Designing a minibinder against a death-on-curing family toxin

How can a small protein cover greasy side chains that lie among charged ones? That is the problem posed by this site on a type II toxin-antitoxin system death-on-curing family toxin from Carnobacteriaceae. Burying hydrocarbon is favorable, but stripping water from a charge is costly unless it finds a partner. All structures and binding outcomes here are computed by a model, and none is measured experimentally.

Target: MIVYLTEKEIILINAFVIAKINPKEQIGVKVPTALSMCVEQPKQFVFGQELYPKLEDKAAILFELLVNKHCFFNGNKRTAAVSLDIFLKKNERTLACSNKELVGFTIDLAEKRGNDKISHNEIVEWIKNHSSKLK

Starting binder: MEELLKRLGLSEEQKKNARVVYNELVEEFGESEGIKRFLLIISEVFSSNSKFSAFKSEKVRFN

Predicted starting complex, target first:
């Protein structure tokens, strides 16, 4: 059974990453409806079937939405990256990549547009290739 | 709890916010699971082996 992050947990993650790294920046939820969507999307069903059935599918959509929906005033990319790893760890997986790889992919996901936009399936494959079983 | 929050170097406002979320996690998930969830977040953000420290050159872009 998949263990999900709550809105409250992601709000706390945002507050803590700002406190550690950018302590003078504004903390808080800028767009509450966007945050609610980020939390609920991995759990969605269509015609009685999960829209995101595998752990990596769920992790990918959570990560993508947190990067791109700008739920918070600040720290959206960092919050997305930390939330991704915590979500994986709650479900017996962990990121297995360098900090440079994670930061680079997160920036690419946020900044690439049009024909260069990173697709959901590309995020799923990236997570599969950069995570491992948590012992 | 107060000793842990002090060691993290959080402001008084940040400690108040952390206590609110701690209490909400305990209320929703019970004491054992709520504490576990709270401590996992602290560990991932503040541990010395955290993967999420900013590179100085990428600080603005990775915000």
């Amino acid at each position: 059974m998949i263990v999900y992050l709550t809105e409250k947990e992601i709000i706390l993650i945002n507050a803590f990453v700002i406190a550690k790294i950018n302590p003078k920046e504004q903390i808080g939820v800028k767009v509450p409806t966007a945050l609610s969507m980020c939390v609920e999307q991995p759990k969605q069903f269509v015609f009685g079937q999960e829209l995101y059935p595998k752990l990596e599918d769920k992790a990918a959509i959570l990560f993508e939405l947190l990067v791109n929906k700008h739920c918070f005033f600040n720290g959206n990319k960092r919050t997305a990256a930390v939330s991704l790893d915590i979500f994986l760890k709650k479900n017996e997986r962990t990121l297995a990549c360098s900090n440079k790889e994670l930061v680079g992919f997160t920036i690419d996901l946020a900044e690439k547009r049009g024909n260069d936009k990173i697709s959901h399936n590309e995020i799923v494959e990236w997570i599969k290739n950069h995570s491992s079983k948590l012992k | 709890m107060e000793e842990l929050l002090k060691r993290l170097g959080l402001s008084e406002e940040q400690k108040k916010n952390a206590r609110v979320v701690y209490n909400e996690l305990v209320e929703e998930f019970g004491e054992s699971e709520g504490i576990k969830r709270f401590l996992l977040i602290i560990s991932e953000v503040f541990s010395s082996n955290s993967k999420f420290s900013a590179f100085k050159s990428e600080k603005v872009r990775f915000n």

The binder lays its second and third helices against the target's surface around Leu12, Phe16 and Ile86, while its tail, a C-terminal loop, reaches target Lys77 and Val103. Each round changes binder residues in the template, the best design so far.

1. What follows from changing Ala18 to Leu and Glu24 to Val, both in the second helix? Computed binding goes down sharply. In the template, Ala18 rests against target Phe16 and Glu24 against target Lys8, but the variant cannot be placed reliably. Leucine may crowd the ring, or valine may suit the lysine less than an acid does.

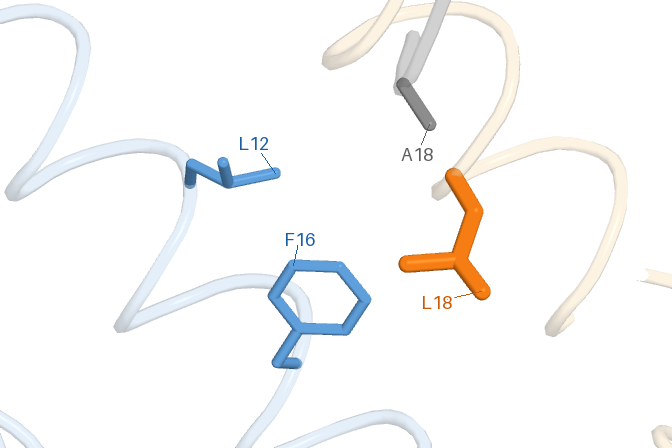
Ala18 to Leu beside target Leu12 and Phe16, with the old side chain gray, the new one orange and target residues blue. Only one of the repeated predictions is pictured each time, with dashes for its possible hydrogen bonds; the discussion ignores those that don't recur across predictions.

2. How does the binder fare with Phe29 to Leu in the second helix and Phe52 to Tyr in the tail? It is predicted to bind far worse, with no trustworthy arrangement on the target. Phe29 ordinarily meets target Thr6, while Phe52 nestles among target Ala81, Val82, Asp85 and Leu102. A hydroxyl may fit poorly in that largely nonpolar spot, though losing the ring at 29 could also matter.

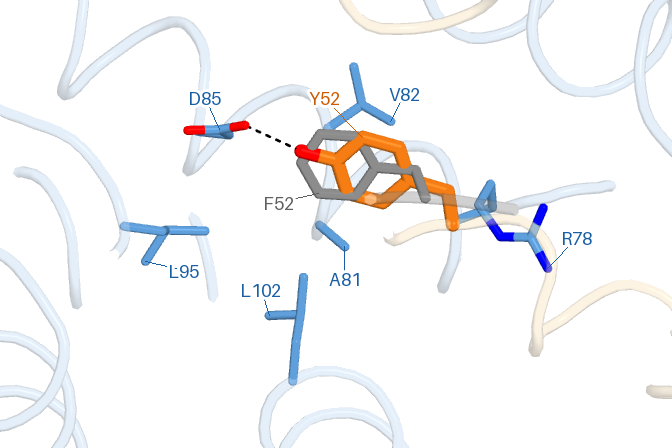
Phe52 to Tyr among target Ala81, Val82, Asp85 and Leu102.

3. What comes of Gln14 to Asp in the second helix with Phe55 to Leu in the tail? Predicted binding is improved, and this becomes the template. Glutamine lies against target Ala19, whereas the shorter aspartate only grazes target Ala19 and Ile27. Leucine keeps the phenylalanine's contacts with target Asn99 and Val103, so a ring seems unnecessary there. The contacts do not explain the gain.

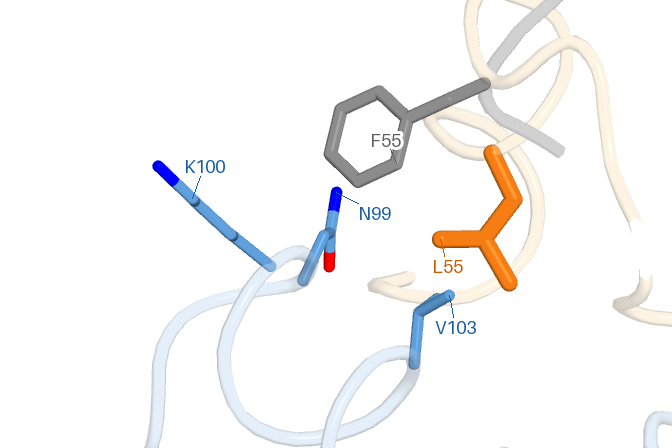
Phe55 to Leu near target Asn99, Lys100 and Val103.

4. What is the effect of Glu24 to Phe with Phe46 to Leu, in the second and third helices? The pair is predicted to be very harmful, leaving the binder's position uncertain. One change removes an acid beside target Lys8, and the other removes a ring lying on target Phe16 and Lys20. Lost charge attraction or lost aromatic packing could be responsible.

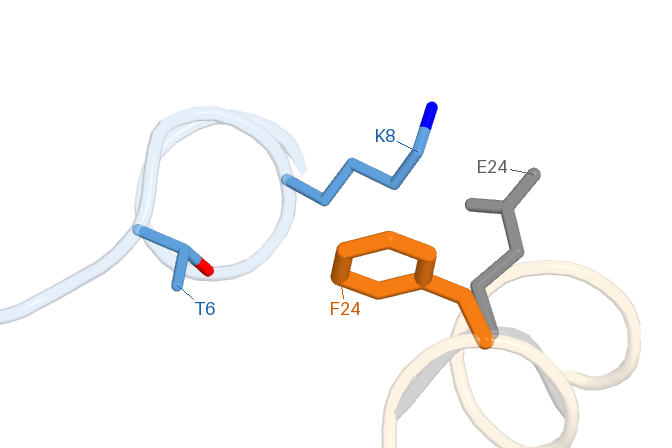
Glu24 to Phe beside target Thr6 and Lys8.

5. Where do Asp14 to His and the tail change Arg61 to Lys lead? Predicted binding is reduced. Histidine settles against target Ala19 and Ile27. Lysine keeps the backbone hydrogen bond to target Lys77 but loses arginine's packing with target Ile107 and salt bridge to target Glu111. This suggests that arginine's reach and broad head matter beyond its charge, although neither change is tested alone.

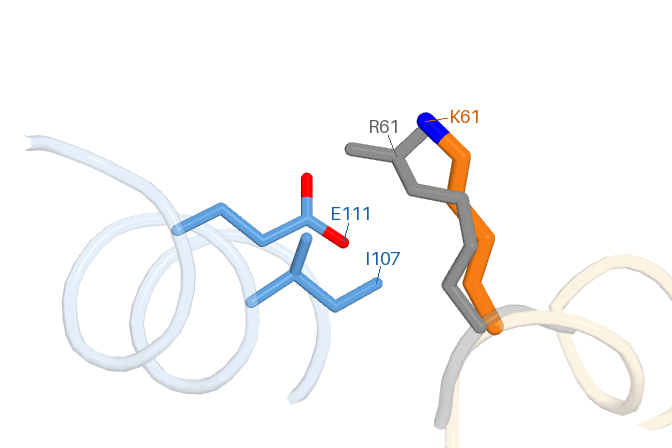
Arg61 to Lys near target Ile107 and Glu111.

6. What if Asp14 to His comes with Ile42 to Ala in the third helix and Lys51 to Arg in the tail? Computed binding goes up, and all three enter the template. His14 lies against target Ile18, Ala19 and Ile27. Arg51 keeps the backbone hydrogen bond to target Asn99, adds one from its side chain, and both touches target Cys97 and hydrogen-bonds to its backbone. Ala42 largely withdraws from target Phe16, which gains binder Phe38 as a neighbor and loses binder Leu10. Histidine's flat ring and arginine's extra donors plausibly help, but the credit cannot be divided.

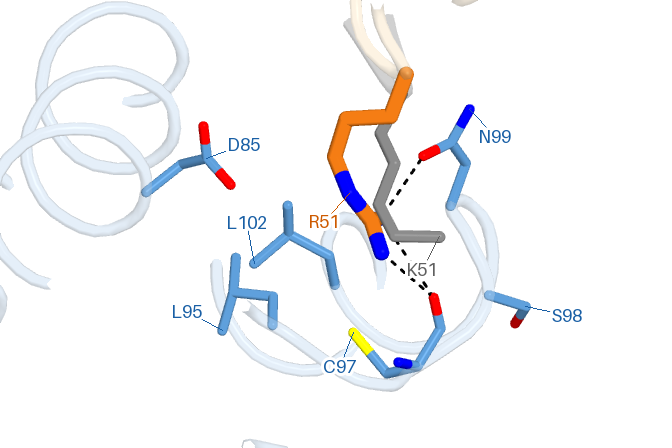
Lys51 to Arg near target Leu95, Cys97, Ser98 and Asn99.

7. How do Leu40 to Phe in the third helix and Ala54 to Asn and Phe62 to Leu in the tail play out? The variant is predicted to bind worse. Phe40 adds target Lys89 to leucine's contacts with target Ile86 and Lys90, and Asn54 merely brushes target Asn99. Leu62 trades target Ala81 for Ile107, while binder Arg61 loses its hold on target Lys77 and Ile107. A disturbed tail is one possible cause, and bulk at 40 another.

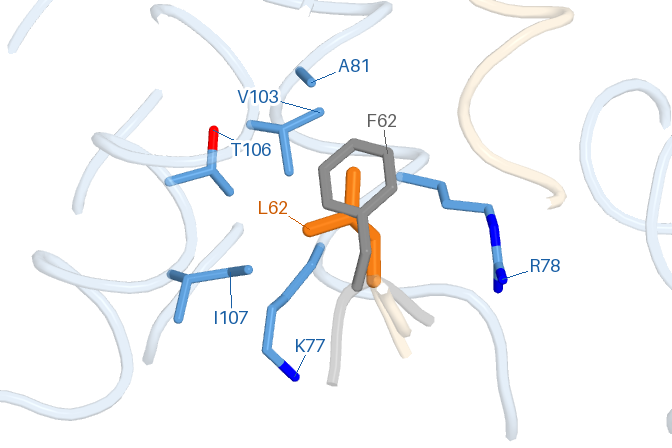
Phe62 to Leu among target Lys77, Arg78, Ala81 and Ile107.

8. What does Asn17 to Phe in the second helix do alongside Leu40 to Phe? Computed binding goes down. Phe17 reaches past asparagine's partner, target Ile27, to target Ile11 and Ala15, and Phe40 again meets target Lys89. However, binder Ile41 leaves target Ile86, and binder Val45 leaves target Lys20. The new rings may gain contacts at the expense of the third helix's fit.

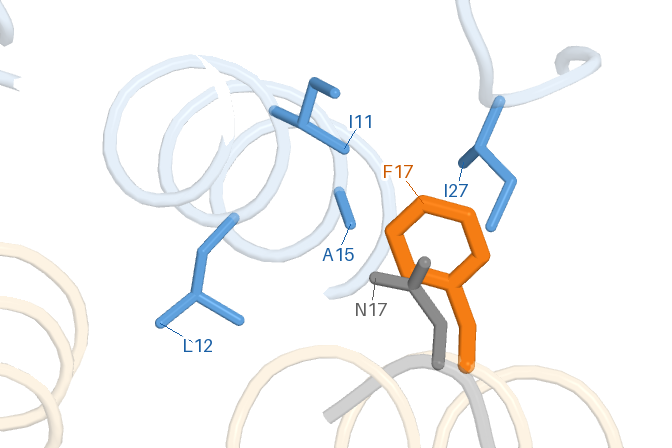
Asn17 to Phe beside target Ile11, Leu12, Ala15 and Ile27.

9. What about Asn23 to Asp in the second helix with Ser53 to Ala in the tail? Predicted binding is essentially unchanged, and the template stays. Neither residue at 23 has a lasting target contact, and both residues at 53 only skim target Lys20. These peripheral positions probably have little to gain or lose from such small changes.

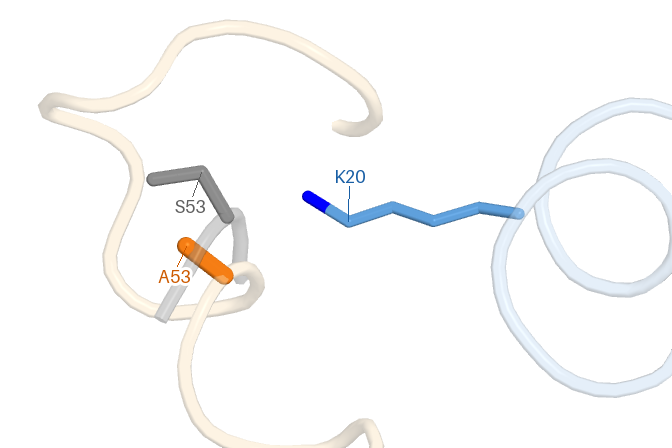
Ser53 to Ala near target Lys20.

10. What results from Asn17 to Phe, Ser32 to Ala and Phe62 to Leu? Together they are predicted to be harmful. Position 32, in the third helix, stays clear of the target. Phe17 again spreads over target Ile11, Ala15 and Ile27, but binder His14 loses target Ile18. Leu62 gives up target Ala81, and its neighbors Arg61 and Asn63 lose hydrogen bonds to target Lys77 and Glu25, respectively. Either region could account for the decline.

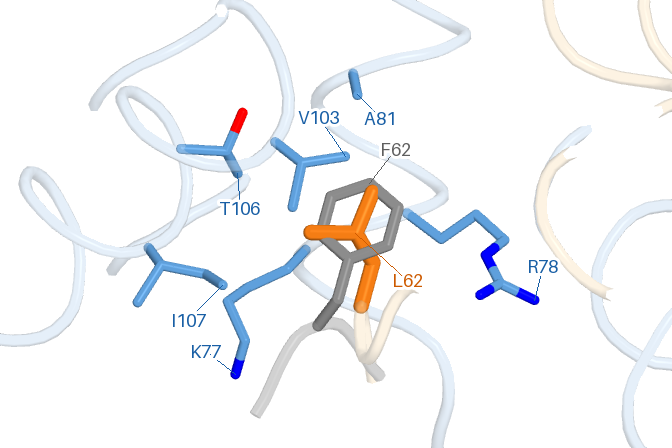
Phe62 to Leu beside target Lys77, Ala81, Val103 and Thr106.

11. How does Leu40 to Phe fare when paired with Ser53 to Ala? Predicted binding is reduced. Both positions keep their partners, yet binder Ile41 again loses target Ile86, and binder His14 and Leu25 part from target Ile18 and Glu9. Since Ala53 appears harmless in round 9, Phe40 is the likely cause, perhaps because its rigid ring unsettles the helices.

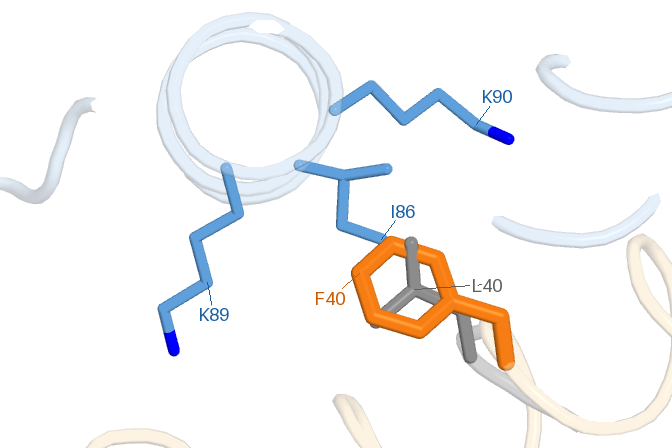
Leu40 to Phe against target Ile86, Lys89 and Lys90.

12. What happens with Arg37 to Glu and Glu44 to Leu in the third helix, plus Asn63 to His at the tail's tip? Computed binding goes down steeply, and no dependable complex emerges. In the template, Arg37 forms a salt bridge with target Glu9 and hydrogen-bonds to target Tyr4's backbone. Glu44 pairs with target Lys89, and Asn63 hydrogen-bonds to target Glu25, Gly75 and Lys77. Removing both salt bridges and setting an acid beside target Glu9 is probably costly, though each change's share is unknown.

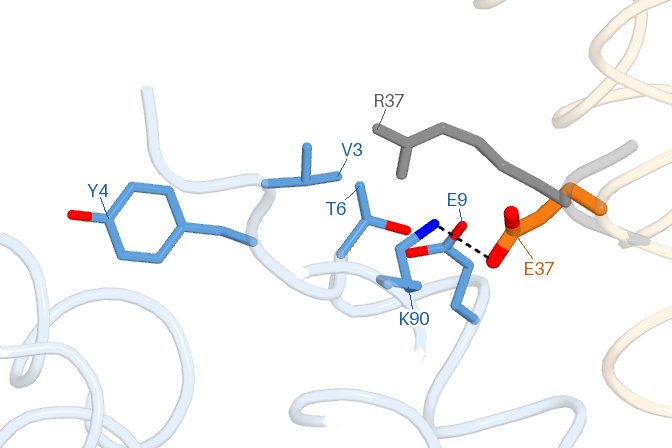
Arg37 to Glu near target Tyr4, Glu9 and Lys90.

13. What do Asn17 to Phe and Phe62 to Leu do as a pair? This design is predicted to bind worse. Phe17 now touches only target Ile27, as asparagine does, and Leu62 misses target Ala81. As in round 10, binder His14 loses target Ile18 and binder Arg61 loses its backbone bond to target Lys77. The decline evidently does not require Ala32.

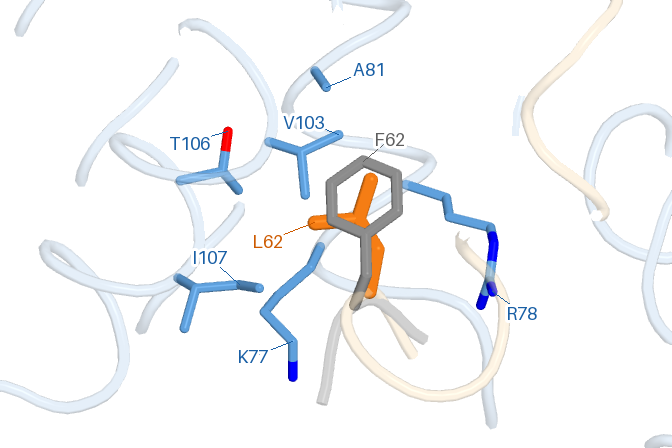
Phe62 to Leu near target Lys77, Arg78, Ala81 and Val103.

14. How does the design respond to Glu44 to Leu and Phe46 to Trp, both in the third helix? Predicted binding is greatly reduced. Leu44 still touches target Ile86 and Lys89 and avoids the like charge of target Asp85, but forfeits the salt bridge to that lysine. Trp46 stays on target Phe16 and Lys20, while binder Leu40 and Phe52 lose target Ile86 and Ala81. The missing charge pair, the larger ring or both may be responsible.

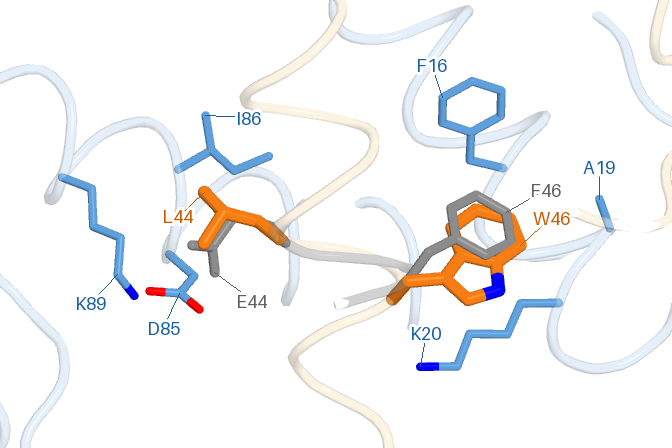
Glu44 to Leu and Phe46 to Trp with target Phe16, Lys20, Asp85, Ile86 and Lys89.

15. What follows when Ser53 to Ala accompanies Phe62 to Leu? The pair is predicted to be about harmless, and the template is retained. Ala53 still skims target Lys20. Leu62 loses target Ala81, Val103 and Thr106 but rests on target Lys77, Arg78 and Ile107, taking over binder Asn63's backbone bond to that lysine. Leucine thus seems tolerable here, which points to Phe17 as the likelier burden in rounds 10 and 13.

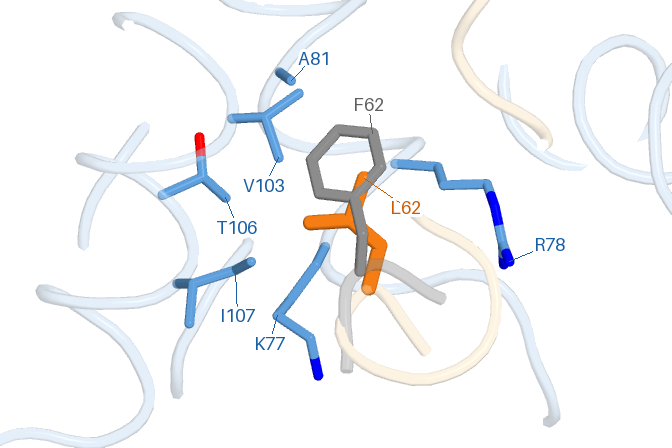
Phe62 to Leu among target Lys77, Arg78, Thr106 and Ile107.

16. What comes of Val45 to Lys in the third helix with Asn63 to Ser? The binder is predicted to bind much worse, and its placement becomes unreliable. Val45 normally sits against target Phe16, Val17 and Lys20, where lysine would bring a charge to greasy surface beside another positive group. Serine may also be too short to reproduce asparagine's side-chain hydrogen bonds.

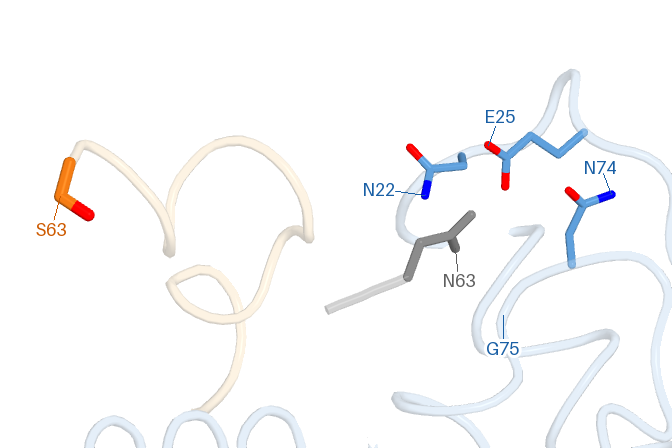
Asn63 to Ser, overlaid on the template's pose, near target Asn22, Glu25, Asn74 and Gly75.

17. What is the effect of Glu13 to Ile and Val21 to Trp in the second helix, with Ile41 to Phe in the third? Computed binding goes down by a wide margin. Binder Ile13 makes fuller contact with target Ile27, and Trp21 adds target Glu9 to valine's partners, target Lys8 and Leu12. Phe41 keeps target Glu9, Leu12 and Ile13 but loses target Phe16 and Ile86. The larger side chains may prop the helices out of their snug fit.

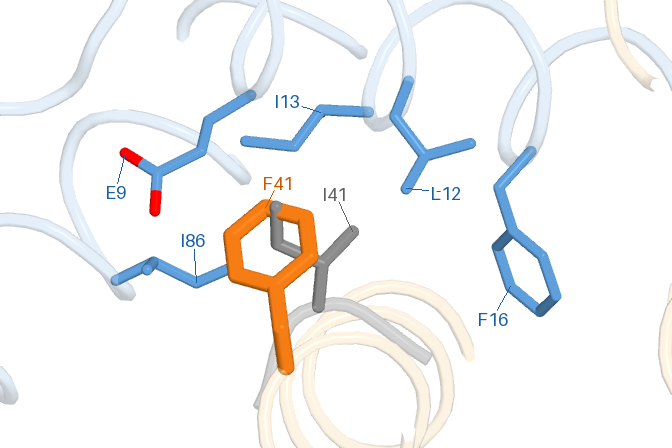
Ile41 to Phe among target Glu9, Leu12, Ile13, Phe16 and Ile86.

The best design overall comes from round 6 and is predicted to bind far better than the start, with a confidently modelled interface. It carries Gln14 to His (by way of Asp), Ile42 to Ala, Lys51 to Arg and Phe55 to Leu.

Final binder: MEELLKRLGLSEEHKKNARVVYNELVEEFGESEGIKRFLLIASEVFSSNSRFSALKSEKVRFN

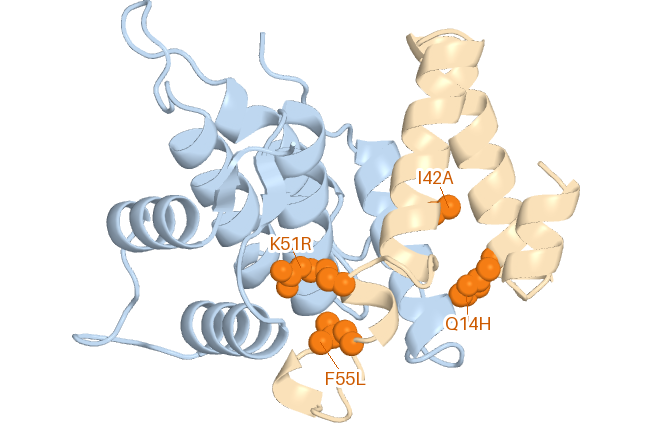
The final complex, with the target pale blue, the binder pale orange and side chains that differ from the start as orange spheres.

What does this target want from a binder? The predictions favor a closely fitted nonpolar center, with binder Ala18, Val21, Phe38, Leu40, Ile41, Val45 and Phe46 covering the region of target Leu12, Phe16 and Ile86, and binder His14 at its edge. In the tail they favor phenylalanine at 52 and leucine at 55, and accept either at 62. Around these they favor matched polar groups: binder Glu24, Arg37, Glu44 and Arg61 opposite target Lys8, Glu9, Lys89 and Glu111, respectively, with binder Arg51 and Asn63 supplying hydrogen bonds.

Because the changes come in groups, warnings about single positions remain inferences. The clearest are against phenylalanine at binder positions 17 and 40. The predictions also disfavor designs that break the salt bridges, put a charge at 45 or enlarge the central side chains, even when a larger residue touches more of the target.